Interviewer: The target is a DUF1652 domain-containing protein from Pseudomonas.

Target sequence: MFLSALELRNIIESSFLPKRCQCTLSPDLSMTIKVYSDRKTDHLDLMVTGINAKHLNGCREINDLIAELRVDMQNKAEVQTLHPDRKAL

Starting minibinder: SDEEKLLELLEALREIYRLYESLKRSIYRQLRRVLRRLRRRRHHHHHHHHPEPSEDEEDLRELIDAANFVYNWYRDQERYFLSQIARL

A model of the two together, with the target as the first chain:
Amino acid sequence: MFLSALELRNIIESSFLPKRCQCTLSPDLSMTIKVYSDRKTDHLDLMVTGINAKHLNGCREINDLIAELRVDMQNKAEVQTLHPDRKAL
Amino acid sequence: SDEEKLLELLEALREIYRLYESLKRSIYRQLRRVLRRLRRRRHHHHHHHHPEPSEDEEDLRELIDAANFVYNWYRDQERYFLSQIARL
């Protein structure tokens, strides 16, 4: 499919509203996604690095990424109520 | 508070709707360009097709798939936010 890099980032960032989400893409096409716990602080609920953006060329791959990230957030929220887990990667 | 969370979720619904409209307009613009190219090729060429789809036919298929994805993504986000509101 044909979506711009900006449109892709907007889709990913909007998928985690109302939480603030930053999606960044490095020159080597490695993607980092940060989801913050609160709009007022910079405390992270989830940080995933090393996502291979070279394979995010289709709508299916984007949808799969969003679903995986949501599962990761759910699992880390459960662990964080007991004690924090380490960051993904 | 629950009232603050409700207002945040309502704002989220507005934001995803605006994004959906922008994505739809971008896809429609691209579809119009591909369809215009396909019409010009039919006016200029007899049947010279190889059995394989042309680049424009592949682009058309991919744009239809993108439109379906964007719609389904928007619908899923809307349902998700509405479910969060219902849990307040």

Designer: All the structures and binding outcomes here come from a model, not from measurements.

Interviewer: The first mutant of the binder has Glu62Asp and Phe69Leu. What happens?

Designer: Glu62 grazes target Met1, while Phe69 packs against target Ile11, Cys59, Ile62 and Asn63. Both sit on the binder's second helix. The pair is predicted to weaken binding greatly. No reliable pose emerges, so contacts cannot explain the loss.

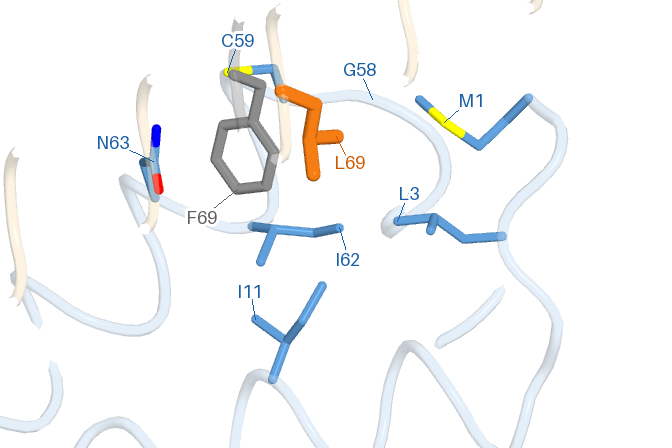
Phe69Leu near target Ile11, Cys59 and Ile62, with the old side chain gray, the new one orange and target residues blue. In every panel, a dashed line is a polar contact in that particular model; the text counts only contacts that most of the models share.

Interviewer: What about Ile16Leu with Phe69Met?

Designer: Ile16, on the first helix, brushes target Ser14 and Leu17, and Phe69 covers the patch around target Ile11. Predicted affinity decreases. Leu16 has no steady contact and Met69 retains only target Cys59, although binder Gln30 gains a hydrogen bond to the backbone of target Phe2. Flexible methionine may fill the patch less well than a flat ring.

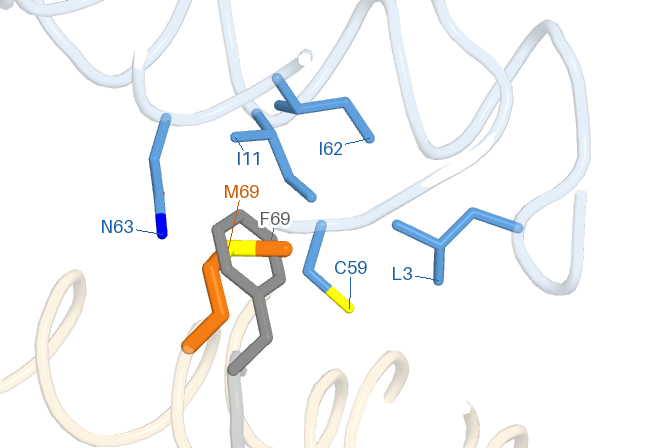
Phe69Met beside target Ile11, Cys59, Ile62 and Asn63.

Interviewer: And Phe69Met paired with Glu62Asp?

Designer: This replaces the same ring and the glutamate that skims target Met1. The mutant is less likely to bind, by the model. Its placement is uncertain, but losing Phe69 is the common thread so far.

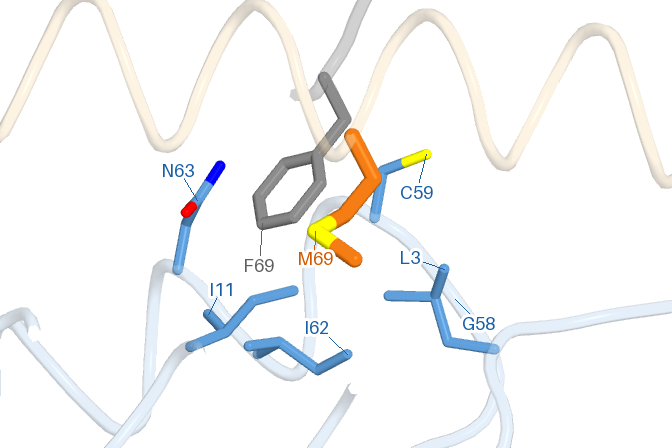
Phe69Met with target Leu3, Ile11, Gly58 and Cys59.

Interviewer: How do Ala66Glu and Phe69Tyr fare?

Designer: Ala66, a helical turn from Phe69, only just reaches target Cys59, which the ring also touches. The mutations are expected to hurt. Glu66 reaches target Phe2 and Leu3, but Tyr69 keeps only Cys59, and binder Trp73 loses target Ser14. The added hydroxyl may suit this largely nonpolar patch poorly, though Glu66 could share the blame.

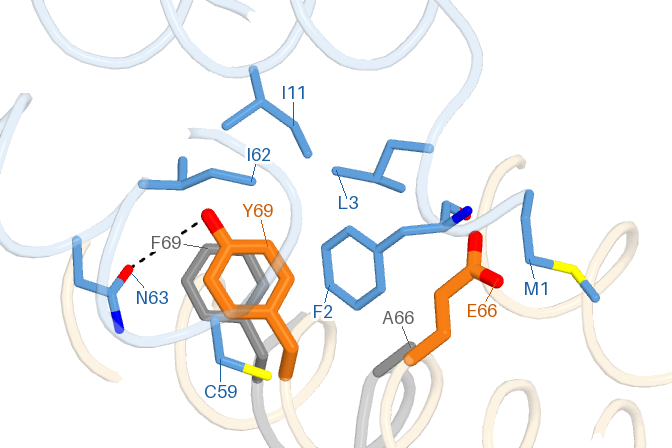
Phe69Tyr and Ala66Glu near target Phe2, Leu3, Ile11 and Cys59.

Interviewer: What do Trp73Asn and Gln77Tyr do?

Designer: Farther along the second helix, Trp73 lies against target Ile11 and Ser14 and hydrogen-bonds to Ser15, while Gln77 rests on Ser15 and hydrogen-bonds to target Arg70. Predicted affinity decreases sharply, with no dependable pose. Asparagine presumably cannot replace tryptophan's broad surface, but either mutation could be responsible.

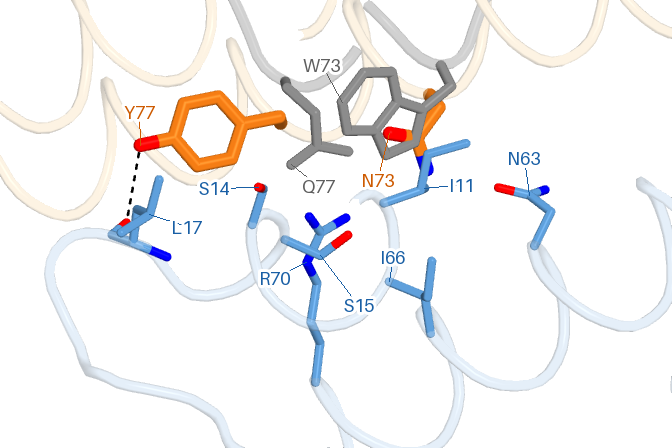
Trp73Asn and Gln77Tyr near target Ile11, Ser14, Ser15 and Arg70.

Interviewer: What about Glu62Gln with Ala66Tyr?

Designer: Glu62 and Ala66 make only glancing contact, with target Met1 and Cys59 respectively. This pair is predicted to strengthen binding, and the mutant becomes the parent sequence. Gln62 now meets target Phe2, and Tyr66 spans target Phe2, Leu3 and Cys59. The gain probably comes from covering hydrophobic surface near the target's N-terminus.

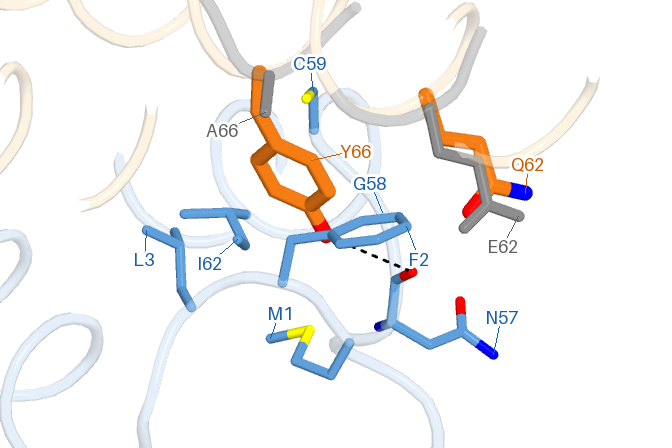
Ala66Tyr and Glu62Gln beside target Phe2, Leu3 and Cys59.

Interviewer: From there, Ala12Leu and Asp65Ile?

Designer: Ala12, on the first helix, sits against target Leu17, and Asp65, on the second, grazes target Cys59. The mutant is predicted to bind more weakly. Leu12 adds target Pro18 and binder Ile16 settles on Leu17, but binder Glu15 loses Leu17 and Gln77 loses target Ser15. Ile65 stays peripheral. The bulkier leucine may displace its neighbors.

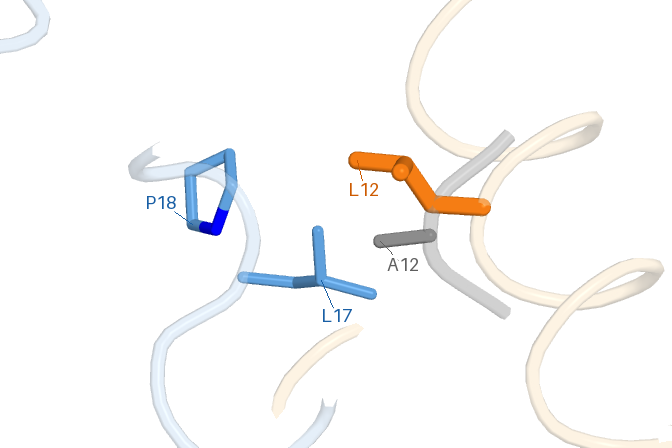
Ala12Leu beside target Leu17 and Pro18.

Interviewer: And Ala12Ser with Glu15Ile?

Designer: Both original residues touch target Leu17 from the first helix. Predicted affinity increases, and both mutations join the parent sequence. The replacements still touch Leu17, while binder Gln77 no longer rests on target Ser15. Isoleucine is plausibly a better partner for leucine than charged glutamate is, though this pair doesn't isolate it.

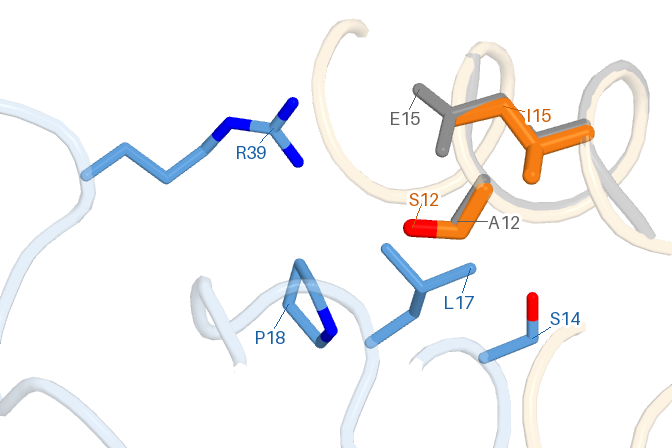
Glu15Ile and Ala12Ser near target Ser14, Leu17 and Pro18.

Interviewer: What happens with Tyr80Ile and Phe81Leu?

Designer: Late in the second helix, Tyr80 has no stable contact, and Phe81 leans on target Leu17. The mutations are expected to help, and both are carried forward. Ile80 merely brushes target Arg70, and Leu81 target Leu17 and Pro18. Binder Leu9 and Tyr66 gain packing with target Pro18 and Phe2 respectively, but binder Glu8 approaches the like-charged target Asp38, and Gln77 loses a hydrogen bond to the backbone of target Ser14. These mixed changes don't clearly explain the gain.

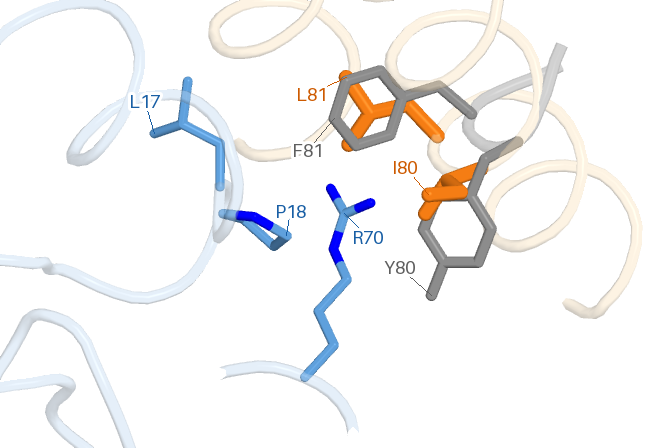
Phe81Leu and Tyr80Ile near target Leu17, Pro18 and Arg70.

Interviewer: Ser12Ala and Gln62Glu restore two starting residues. What follows?

Designer: Ser12 contacts target Leu17, and Gln62 target Phe2. Predicted affinity is about unchanged, so the parent sequence stays. Both contacts persist, binder Lys5 forms a salt bridge with target Asp38, and binder Glu8 no longer crowds that aspartate. Unless the reversions cancel out, this suggests that Ile15 and Tyr66 drove the gains in their respective pairs.

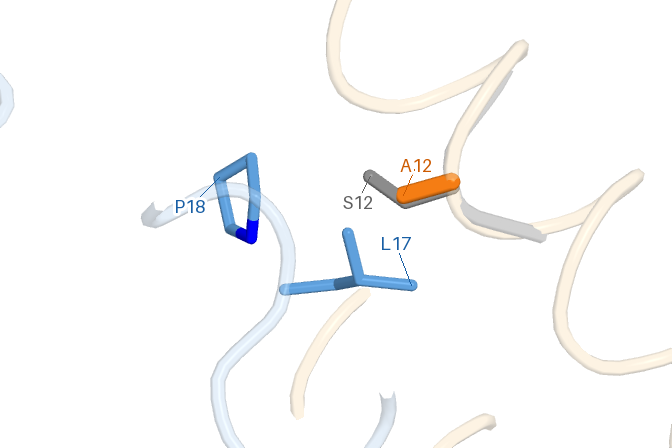
Ser12Ala beside target Leu17 and Pro18.

Interviewer: How about Phe69Ser with Trp73Leu?

Designer: These rings share target Ile11, with Phe69 also on target Ile62 and Trp73 bonded to target Ser15. The mutant is far less likely to bind, by the model. Ser69 holds only target Cys59, and Leu73 touches target Ile11 and Asn63 without the hydrogen bond. Binder Gln77 gains bonds to target Ser14 and Ser15, but binder Gln30 and Asp59 lose target Phe2. Smaller side chains probably leave the core underfilled.

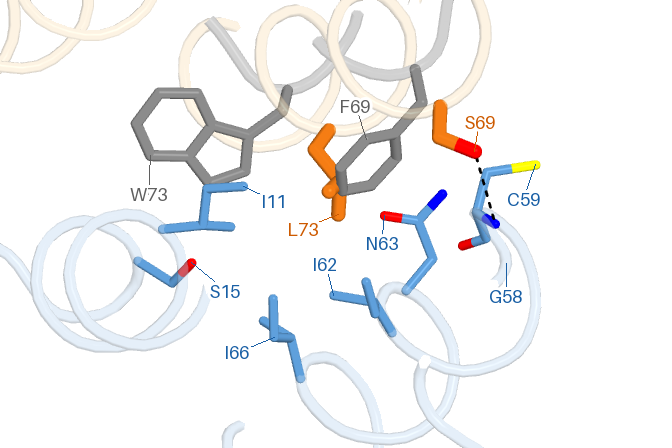
Trp73Leu and Phe69Ser near target Ile11, Ser15, Cys59 and Asn63.

Interviewer: And Leu23Phe with Leu81Ile?

Designer: Leu23, on the first helix, nestles against target Glu7 and Ile11, while Leu81 skims target Leu17 and Pro18. The pair is predicted to weaken binding. Phe23 keeps the same partners and Ile81 grazes only Leu17, but binder Leu19 loses Ile11 and Tyr66 loses target Gly58. The larger ring may prop the surfaces apart.

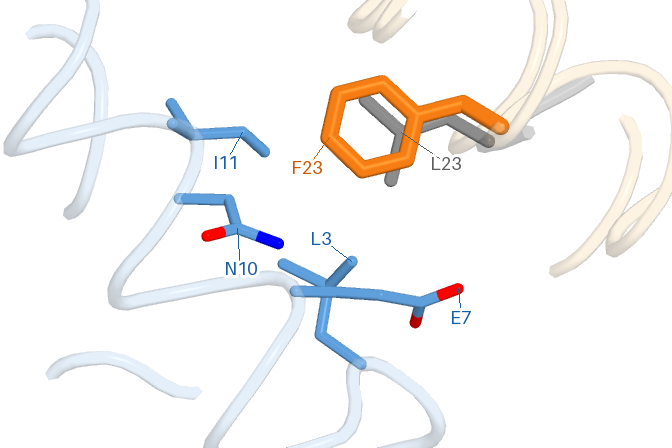
Leu23Phe beside target Glu7, Asn10 and Ile11.

Interviewer: What do Gln62Met and Tyr66Leu do?

Designer: Gln62 touches target Phe2, and Tyr66 covers target Phe2, Leu3, Gly58 and Cys59. Binding is expected to stay much the same, and the parent sequence is kept. The new residues preserve all those contacts except Gly58, so a sizable hydrophobic side chain seems sufficient at binder position 66.

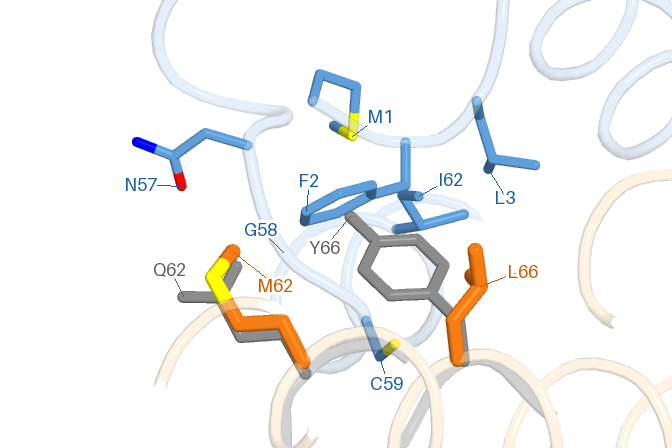
Tyr66Leu and Gln62Met near target Phe2, Leu3, Gly58 and Cys59.

Interviewer: What about Leu23Tyr with Trp73Arg?

Designer: Leu23 and Trp73 meet target Ile11 from different helices, and Trp73 also bonds to target Ser15. The mutant is predicted to bind much more weakly, and the model cannot place it reliably. Charge and a bulky polar ring may be unwelcome around Ile11, but their effects cannot be separated.

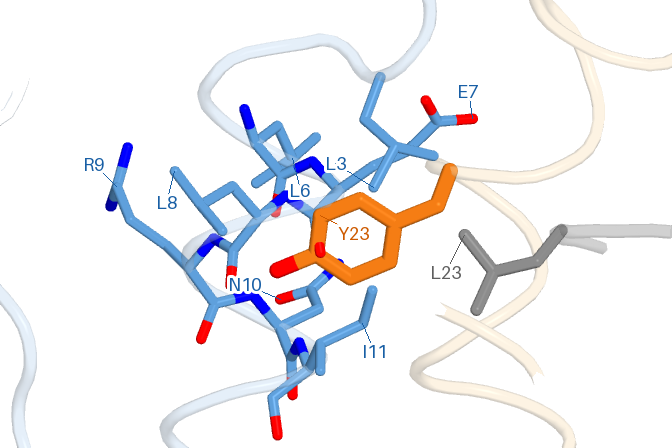
Leu23Tyr, laid onto the parent sequence's pose, near target Glu7, Asn10 and Ile11.

Interviewer: How do Glu8Arg and Gln84Glu fare?

Designer: Glu8, early in the first helix, lies near the negative target Asp38, and Gln84, late in the second, brushes target Pro18. Predicted affinity hardly moves, so neither mutation is kept. Arg8 only grazes Pro18 and Asp38, and Glu84 makes no lasting contact. Water may screen charges at this edge, making the repulsion cheap.

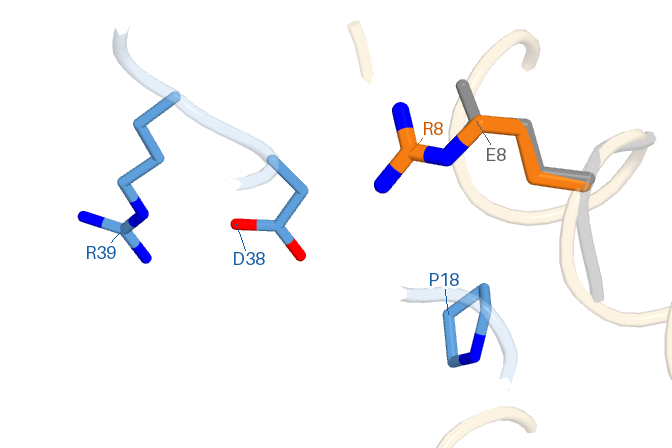
Glu8Arg near target Pro18, Asp38 and Arg39.

Interviewer: And Tyr66His with Gln77Lys?

Designer: Tyr66 spans target Phe2, Leu3, Gly58 and Cys59, and Gln77 hydrogen-bonds to target Arg70. These mutations are expected to hurt badly. His66 retains only Leu3. Lys77 packs against target Ser15 and Leu17 and bonds to their backbone, but brings positive charge close to Arg70. Lost hydrophobic cover and repulsion could both contribute.

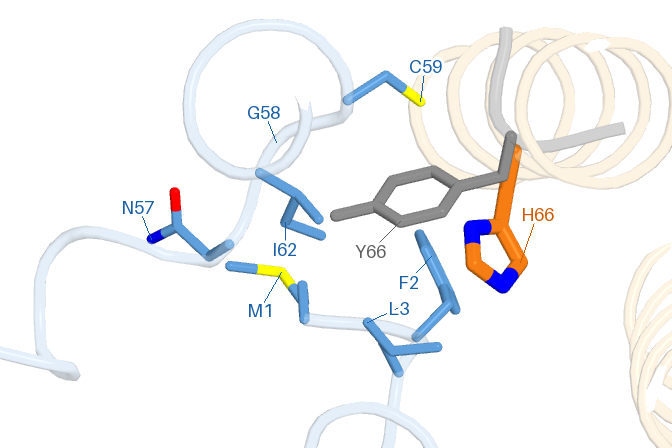
Tyr66His near target Phe2, Leu3, Gly58 and Cys59.

Interviewer: Which design is best overall?

Designer: The one carrying Ala12Ser, Glu15Ile, Glu62Gln, Ala66Tyr, Tyr80Ile and Phe81Leu. It is predicted to bind much more tightly than the starting design, with a confidently modelled interface.

Final sequence: SDEEKLLELLESLRIIYRLYESLKRSIYRQLRRVLRRLRRRRHHHHHHHHPEPSEDEEDLRQLIDYANFVYNWYRDQERILLSQIARL

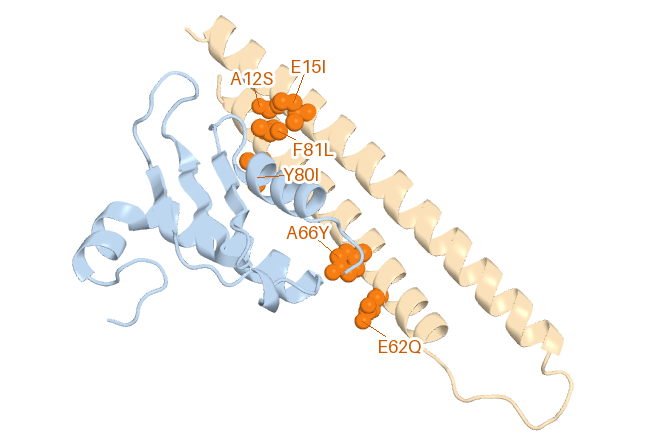
The final complex, with the target pale blue, the binder pale orange and side chains that differ from the start as orange spheres.

Interviewer: So what does this target want from a binder?

Designer: The predictions favor an aromatic core, with binder Phe69 against target Ile11, Cys59, Ile62 and Asn63, and Trp73 covering Ile11 while bonding to target Ser15. Every mutant that replaces either ring lowers predicted affinity, though always alongside another mutation.

Around that core, they favor a large hydrophobic residue at binder position 66, tyrosine or leucine, over target Phe2 and Leu3. Binder Leu19 and Leu23 flank target Ile11, a small residue at position 12 and isoleucine at 15 suit target Leu17, and neutral Gln77 complements target Arg70. Ile80 and Leu81 are favored together for unclear reasons, while binder positions 8 and 62 appear tolerant.

The predictions argue against shrinking the core rings or making them more polar, adding bulk at binder positions 12 or 23, and combining poorer cover of target Phe2 with positive charge beside target Arg70.